# Sequence edits in a minibinder against a bacterial PIN-family toxin

The target was a bacterial putative toxin-antitoxin system toxin component of the PIN family.

Target sequence: MKVFIDTNILISAALFPNSIPFQAYCRAVSYPNSAIICDLNIDELKEVFNRKFPTKTLILDQFLSAIMTSITIVKVPEAPIDDESKIRDEKDKPIFRAAVMAGADVFLIGDKDFLESGIKDPRIMTPHDFLNVERLYTKQKE

Starting binder sequence: NNEDDKMLIFTEPIDFEKDSEDEVLEKLAKKYIKKNGKKGKKKLKKALKEAKKDLKEAKKNYKKARVQLIAVEDKDGKVTFLVPVIAVEKIQ

Folding the sequences together gives this model.
């Protein structure tokens, strides 16, 4: 599956190693999955760390290096798409647009506005739900 | 807070035509051991064995991959290893 990862998932993954968001990141980048983010996600990640977590610069640098070697980074398309009208928050529309235009199968996010949006393609999944799908597949033979 | 938690990340490329999976995985293991010693070596060996299975599957459809070794040590000294295999350049 092609998985687009929201910035808040990446922030949580960097701050809380071995957390559910971190495990979801590792699963999303690993074969047979592939991961995508947009340039706005990278900018937001850097901004949050510089402002709120200035003492964690080493962790951020290590995690950014991992992202740059494990995730495809796309530019946000300039033209709006019709389905982004289902997103209430204007600042989230470019992120959703990037995911759709990159051909994502899954949008990995925890935001209830997205989860309750009615969007079916890409599939909106929490980190917990994403990991449970993978676990069920590997444990199905019990 | 998680200030006591430590995260170490190592990445190695692999070209399936030129490189041995075992040599690339050994290189990752050596980098970890050089930095953090033999802590968690049994778990590391198990994680690298699982990554080798993923590399063999990726080789069927891809020309290249990247292998990341992610080691997380918690405040109690327990180490967990994750070894994602990122497939690159699908065979046409």
């Amino acid at each position: 599956m092609k998985v687009f990862i929201d910035t808040n998932i990446l922030i949580s993954a960097a701050l809380f190693p071995n957390s559910i968001p971190f495990q979801a990141y590792c699963r999303a980048v690993s074969y047979p999955n592939s991961a995508i983010i947009c340039d706005l996600n990278i900018d937001e990640l850097k901004e949050v760390f510089n402002r709120k977590f200035p003492t964690k610069t080493l962790i951020l640098d290590q995690f950014l290096s991992a992202i740059m070697t494990s995730i495809t980074i796309v530019k946000v398309p300039e033209a709006p798409i019709d389905d982004e009208s289902k997103i209430r928050d204007e600042k989230d529309k470019p992120i959703f647009r990037a995911a759709v235009m990159a051909g994502a199968d899954v949008f990995l996010i925890g935001d209830k506005d997205f989860l309750e949006s009615g969007i079916k393609d890409p599939r909106i999944m929490t980190p917990h739900d994403f990991l449970n799908v993978e676990r069920l597949y590997t444990k199905q033979k019990e | 807070n998680n200030e006591d938690d430590k995260m170490l990340i190592f990445t190695e490329p692999i070209d399936f035509e030129k490189d041995s999976e075992d040599e690339v995985l050994e290189k990752l293991a050596k980098k970890y051991i050089k930095k953090n010693g033999k802590k968690g070596k049994k778990k590391l060996k198990k994680a690298l064995k699982e990554a080798k299975k993923d590399l063999k599957e990726a080789k069927k459809n891809y020309k290249k991959a990247r292998v990341q070794l992610i080691a997380v040590e918690d405040k109690d000294g327990k180490v967990t290893f994750l070894v994602p295999v990122i497939a690159v350049e699908k065979i046409q």

All structures and outcomes described here were predicted by a model, and none was measured experimentally.

(1) The edit L82K gave a better predicted binder than the starting design, which served as the first template. On the binder's third strand, Leu82 had rested against target Phe22 and Cys26, and lysine kept both contacts. Binder Asp5 also came to lie against target Pro17. Lysine's hydrocarbon stem and charged tip may suit a partly exposed site, although the contacts did not establish this. The candidate became the template.

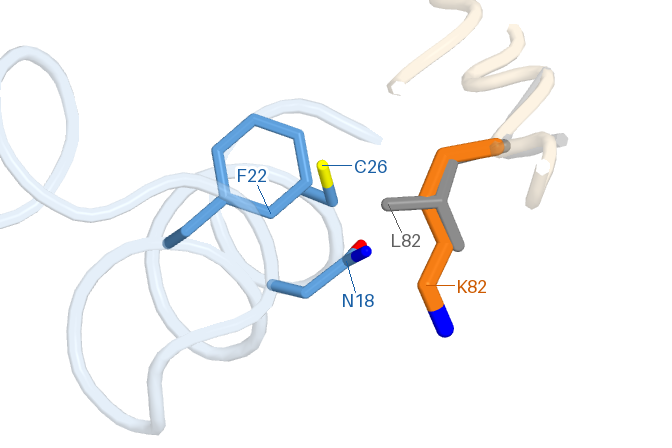
The L82K edit beside target Asn18, Phe22 and Cys26, with the old side chain in gray, the new one in orange and target residues in blue. The close-ups each come from a single predicted structure, whose polar contacts are dashed; only those that persist from model to model count as bonds in the text.

(2) K78E and K82Y, made together, were favored by the calculation. Binder position 78 had no stable target contact before or after. Tyr82 retained target Phe22 and Cys26, reached Gln23 and hydrogen-bonded to Asn18, which lost its bond to binder Thr80. A broad ring with a hydroxyl group plausibly suits this mixed nonpolar and polar patch, though its effect was not isolated. Both edits were carried forward.

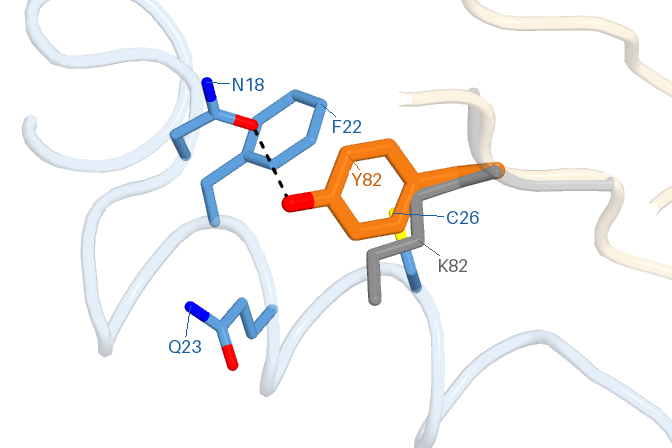
The K82Y edit with target Asn18, Phe22, Gln23 and Cys26.

(3) A candidate combining D5N, K46E, Q68L and V85M was superior by the score. Binder Asn5 hydrogen-bonded to the backbone of target Pro17, a residue that aspartate had only grazed. Leu68 exchanged glutamine's hydrogen bonds for packing against target Ala66, Thr69 and Ser70. Met85 preserved the backbone bonds to target Ser30 and Tyr31 and added packing against the latter, while position 46 stayed outside the interface. Greater nonpolar contact may have helped, but no single edit could be credited. All four entered the template.

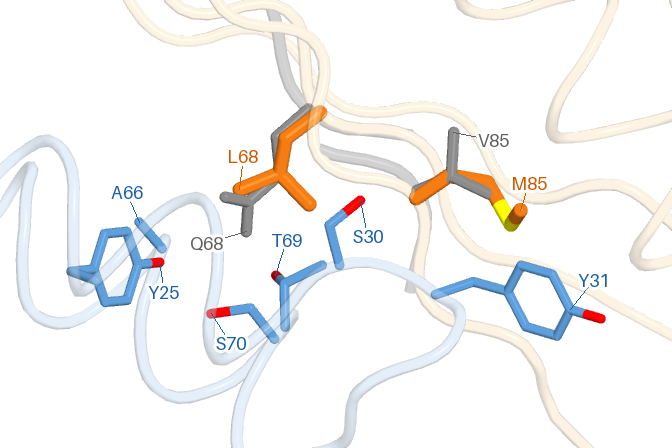
The Q68L and V85M edits with target Tyr25, Ser30, Tyr31, Ala66, Thr69 and Ser70.

(4) With N5G, L68I, V72M and Y82A, the candidate was much less likely to bind, by the model. Gly5 lost the bond to target Pro17, Ile68 lost target Ala66, and Met72 lost target Asn18. Ala82 retained only target Phe22 from the patch that tyrosine had covered. The interface thinned in several places, so the cause could not be assigned to one edit. The template was kept.

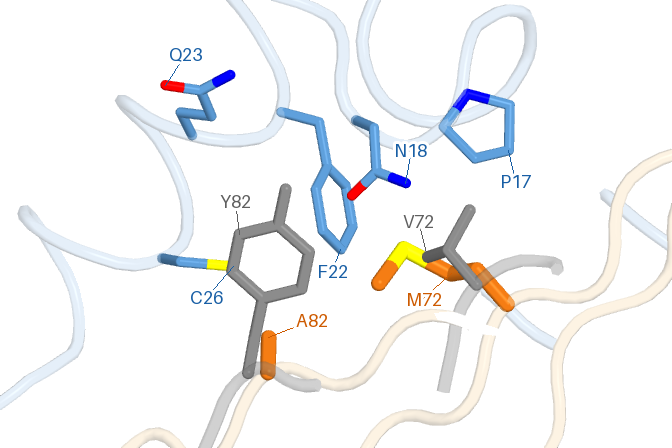
The V72M and Y82A edits with target Pro17, Asn18, Phe22, Gln23 and Cys26.

(5) I86L alone produced a far poorer predicted binder and was discarded. On the fourth strand, Leu86 kept isoleucine's contact with target Ser70 and added Val29. However, binder Arg66 separated from target Thr69, and binder Met7 lost its backbone hydrogen bond to target Gln62. Moving the side-chain branch point may have altered how the sheet sat on the target, outweighing the local gain.

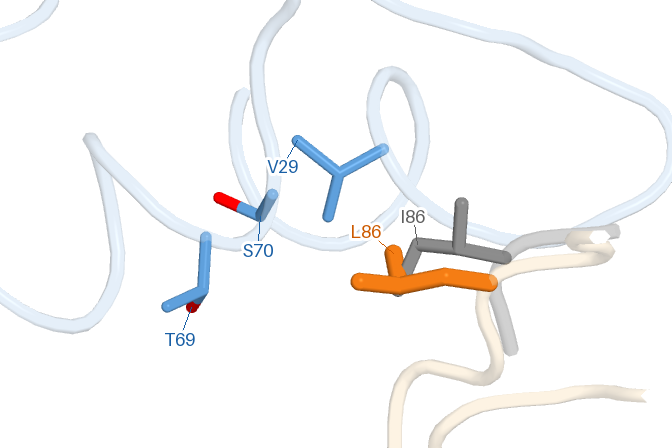
The I86L edit with target Val29, Thr69 and Ser70.

(6) The calculation strongly disfavored R66T paired with Y82E. Binder Thr66 still touched target Thr69 but lacked arginine's hydrogen bond to its backbone. Glu82 remained against target Phe22 and Cys26 while giving up Gln23 and the bond to Asn18, which binder Thr80 took over. Shorter reach at 66 and a carboxylate beside nonpolar residues at 82 were both plausible costs. Neither edit was retained.

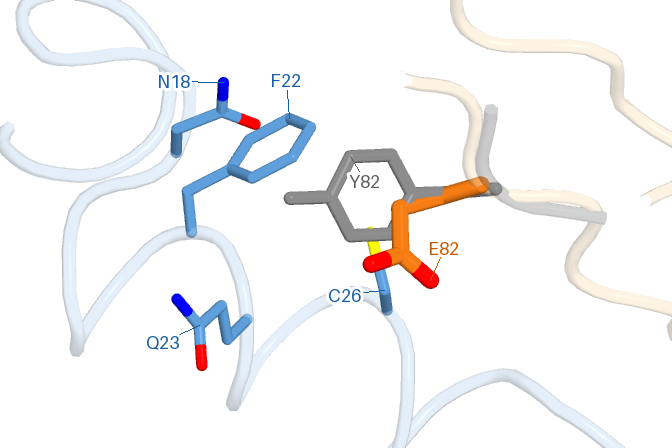
The Y82E edit with target Asn18, Phe22, Gln23 and Cys26.

(7) P84N was inferior by the score, leaving the template unchanged. In this binder loop, asparagine maintained proline's contacts with target Cys26 and Val29 and added a hydrogen bond to target Ser30. Elsewhere, the bonds from binder Met7 to target Gln62 and from binder Arg66 to target Thr69 disappeared. Proline restricts the backbone, and that rigidity may have been worth more than the new bond.

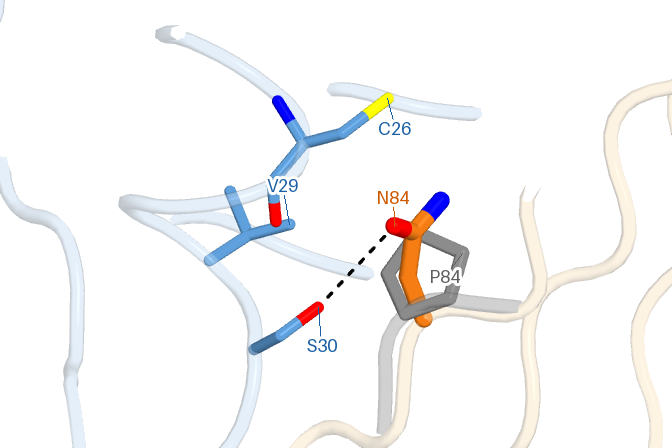
The P84N edit with target Cys26, Val29 and Ser30.

(8) Tested on its own, V72M made binding much less likely, by the model. Binder Val72 had fitted against target Pro17, Asn18 and Phe22, whereas methionine no longer met Asn18. Binder Met7 also lost target Pro17 and Phe22, and binder Asn5 lost its hydrogen bond. The longer side chain probably crowded its neighbors on this patch, and it may have contributed to the result for candidate 4. Valine stayed in the template.

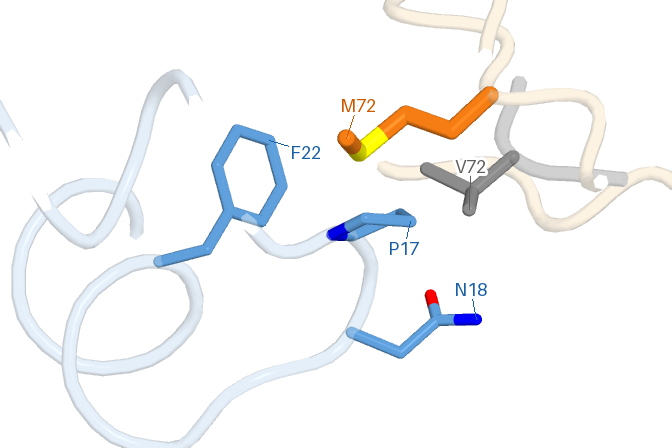
The V72M edit with target Pro17, Asn18 and Phe22.

(9) M7Q, E57D, A58L and L68A together were far inferior by the score and were dropped. Binder Gln7 kept target Pro17 but lost Phe22 and the backbone bond to Gln62. Ala68 made no lasting contact where leucine had spanned target Ala66, Thr69 and Ser70. Binder Asp57 and Leu58 both lay against target Tyr31, while binder Ala87 lost it. Reduced nonpolar packing at 7 and 68 was a likely cause, although the edits were not separated.

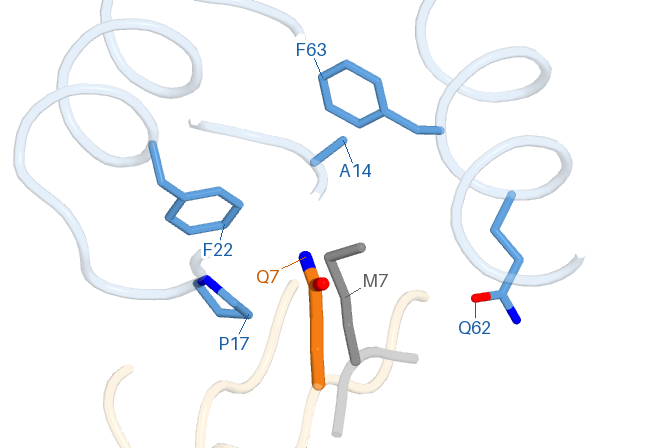
The M7Q edit with target Ala14, Pro17, Phe22, Gln62 and Phe63.

(10) The A58W candidate was a much poorer predicted binder. Tryptophan on the binder's second helix contacted target Tyr31, as alanine had. Farther away, binder Ile9 lost target Gln62, and binder Leu68 lost target Ala66 and Thr69. The bulky ring may have levered the binder away from the target helix bearing those residues. The template kept alanine.

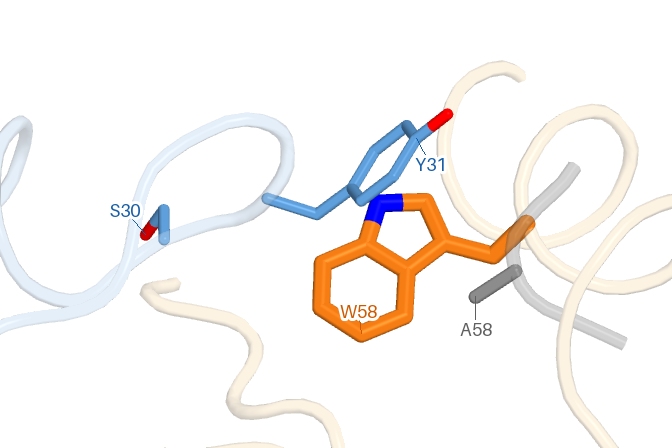
The A58W edit with target Ser30 and Tyr31.

(11) D54F was disfavored by the calculation and was not adopted. Binder Asp54 had only brushed target Tyr31, and phenylalanine found no stable partner on the target. Binder Met7, Arg66 and Leu68 lost interactions with target Gln62, Thr69 and Ala66, respectively. The edit added a hydrophobic ring without adding packing at that site, but the local contacts did not explain the distant losses.

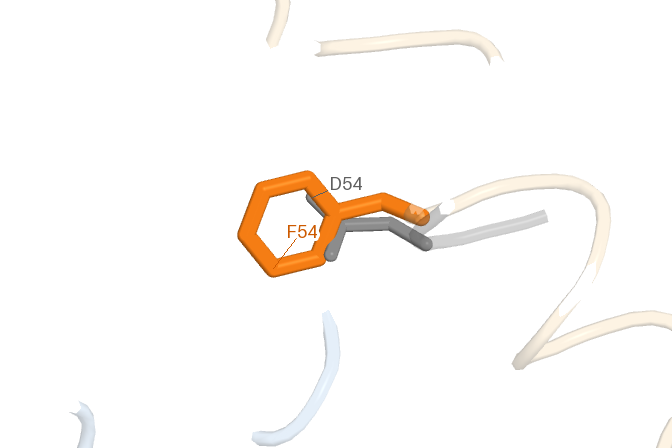
The D54F edit, with no target residue near enough to be drawn.

(12) Combining I9L, D54S, R66L and Y82H left the candidate far inferior by the score. Binder Leu9 traded target Gln62 for Ser65, Ser54 remained marginal, and Leu66 lacked the hydrogen bond to target Thr69. His82 bonded to target Asn18 and contacted Phe22 and Cys26 but missed Gln23. Binder Met7 and Leu68 also lost some of their earlier contacts. A hydrogen-bonding ring at 82 was therefore not sufficient in this combination, and the template stood.

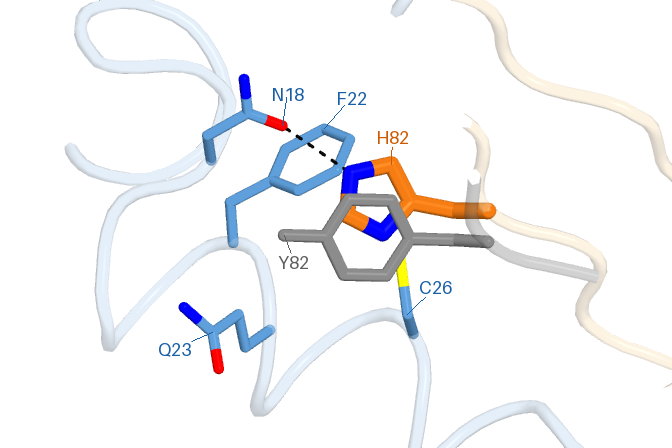
The Y82H edit with target Asn18, Phe22, Gln23 and Cys26.

(13) N2W, E3L, L8Y and A87F yielded a candidate that was much less likely to bind, by the model. Binder Trp2 and Phe87 kept their predecessors' partners, target Phe16 and Tyr31. Leu3 left target Phe16 and only skimmed Leu15 and Lys56, while binder Tyr8 had no persistent contact. Binder Met7 and Arg66 lost their hydrogen bonds, and Ile9 lost target Ala66. The added bulk may have disturbed the fit, and none of the edits was kept.

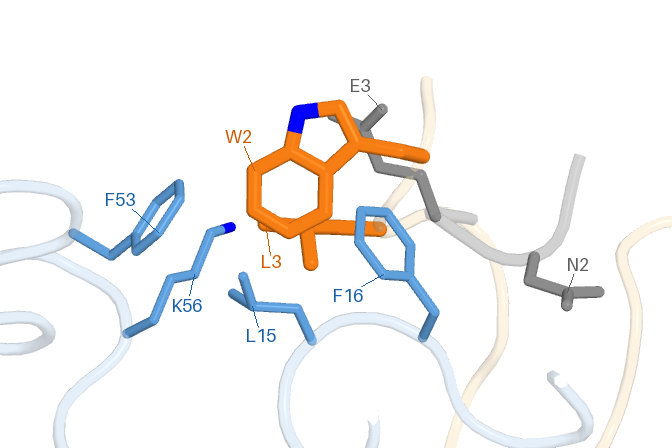
The N2W and E3L edits, with the old binder overlaid on the new pose, beside target Leu15, Phe16, Phe53 and Lys56.

(14) The set L8T, D54W, A58Y and Y82F was strongly disfavored by the calculation and was rejected. The model could not place this binder reliably on the target, so its contacts could not be compared. Phenylalanine lacks the hydroxyl available to binder Tyr82 for bonding to target Asn18, and a large ring at 58 had been costly in candidate 10. Both explanations remained conjectural.

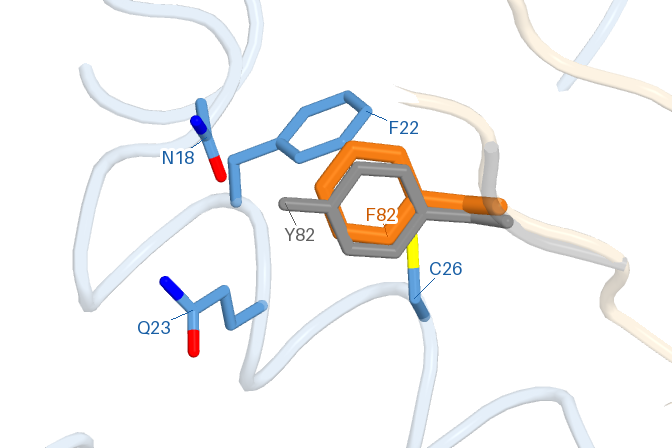
The Y82F edit with target Asn18, Phe22, Gln23 and Cys26.

(15) I9Q resulted in a poorer predicted binder. On the first strand, Ile9 had nestled against target Gln62 and Ala66, whereas glutamine made only glancing contact with target Ala66 and Thr69. Nearby, binder Met7 lost target Pro17 and its bond to Gln62. A flexible polar side chain appeared less suited to this helical surface than a branched nonpolar one, and isoleucine was retained.

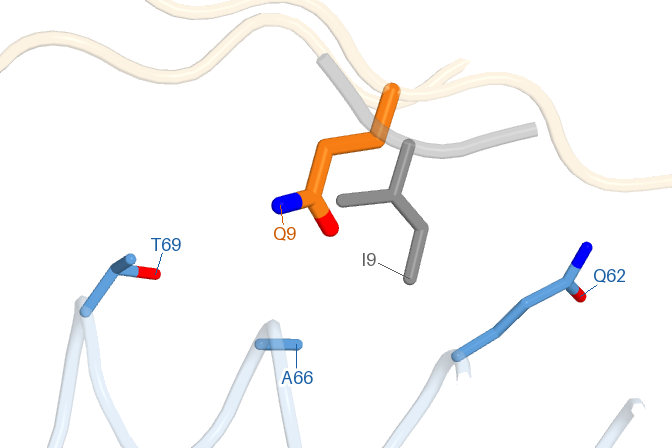
The I9Q edit with target Gln62, Ala66 and Thr69.

(16) E3K was about level with the template by the score. Both glutamate and lysine at this binder loop position lay against target Phe16. Tolerance of the charge reversal suggested that the contact relied on the hydrocarbon portion of either side chain. The template was not replaced.

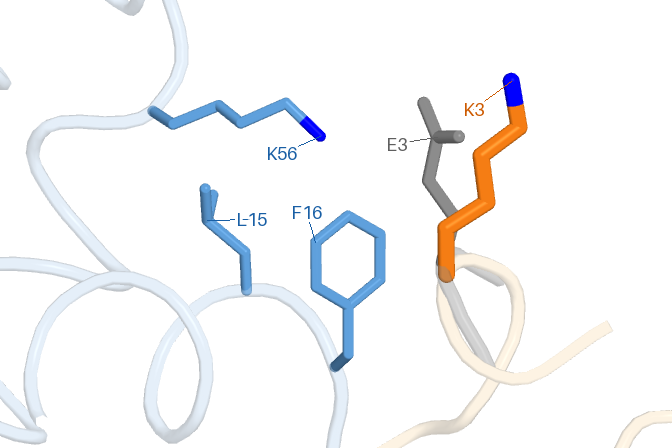
The E3K edit with target Leu15, Phe16 and Lys56.

Candidate 3 was the best design overall. It differed from the start by D5N, K46E, Q68L, K78E, L82Y and V85M, and it was a far better predicted binder, with a confidently modelled interface.

Final binder sequence: NNEDNKMLIFTEPIDFEKDSEDEVLEKLAKKYIKKNGKKGKKKLKEALKEAKKDLKEAKKNYKKARVLLIAVEDKDGEVTFYVPMIAVEKIQ

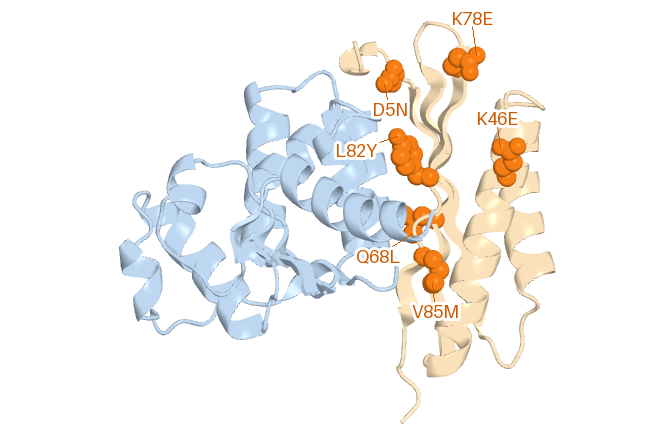
The whole final complex, with the target in pale blue, the binder in pale orange and side chains that differ from the start as orange spheres.

The predictions favored a binder sheet with closely fitted nonpolar side chains, supported by hydrogen bonds. Around target Pro17, Asn18 and Phe22, the interface was carried by binder Asn5, Met7, Ile70, a compact Val72 and Tyr82, which offered both a ring and a hydroxyl. Along the target helix from Gln62 to Ser70, the preferred design presented aliphatic Ile9, Leu68 and Ile86, with a long hydrogen-bond donor at Arg66. Near target Val29 to Tyr31, it used a rigid Pro84, the backbone and side chain of Met85, aromatic Tyr62, and small Ala58 and Ala87. Support for the choices at binder positions 5, 7, 66, 68, 85 and 87, and for tyrosine at 82, came only from combined edits, while 62 and 70 were never varied.

Single edits showed most directly what the predictions disfavored in the binder: polar glutamine at 9, aromatic bulk at 54 or 58, a longer side chain at 72, asparagine in place of proline at 84, and altered branching at 86. Charge reversal was tolerated at position 3. A new local contact did not improve predicted binding when the established bonds to target Gln62 and Thr69 were lost.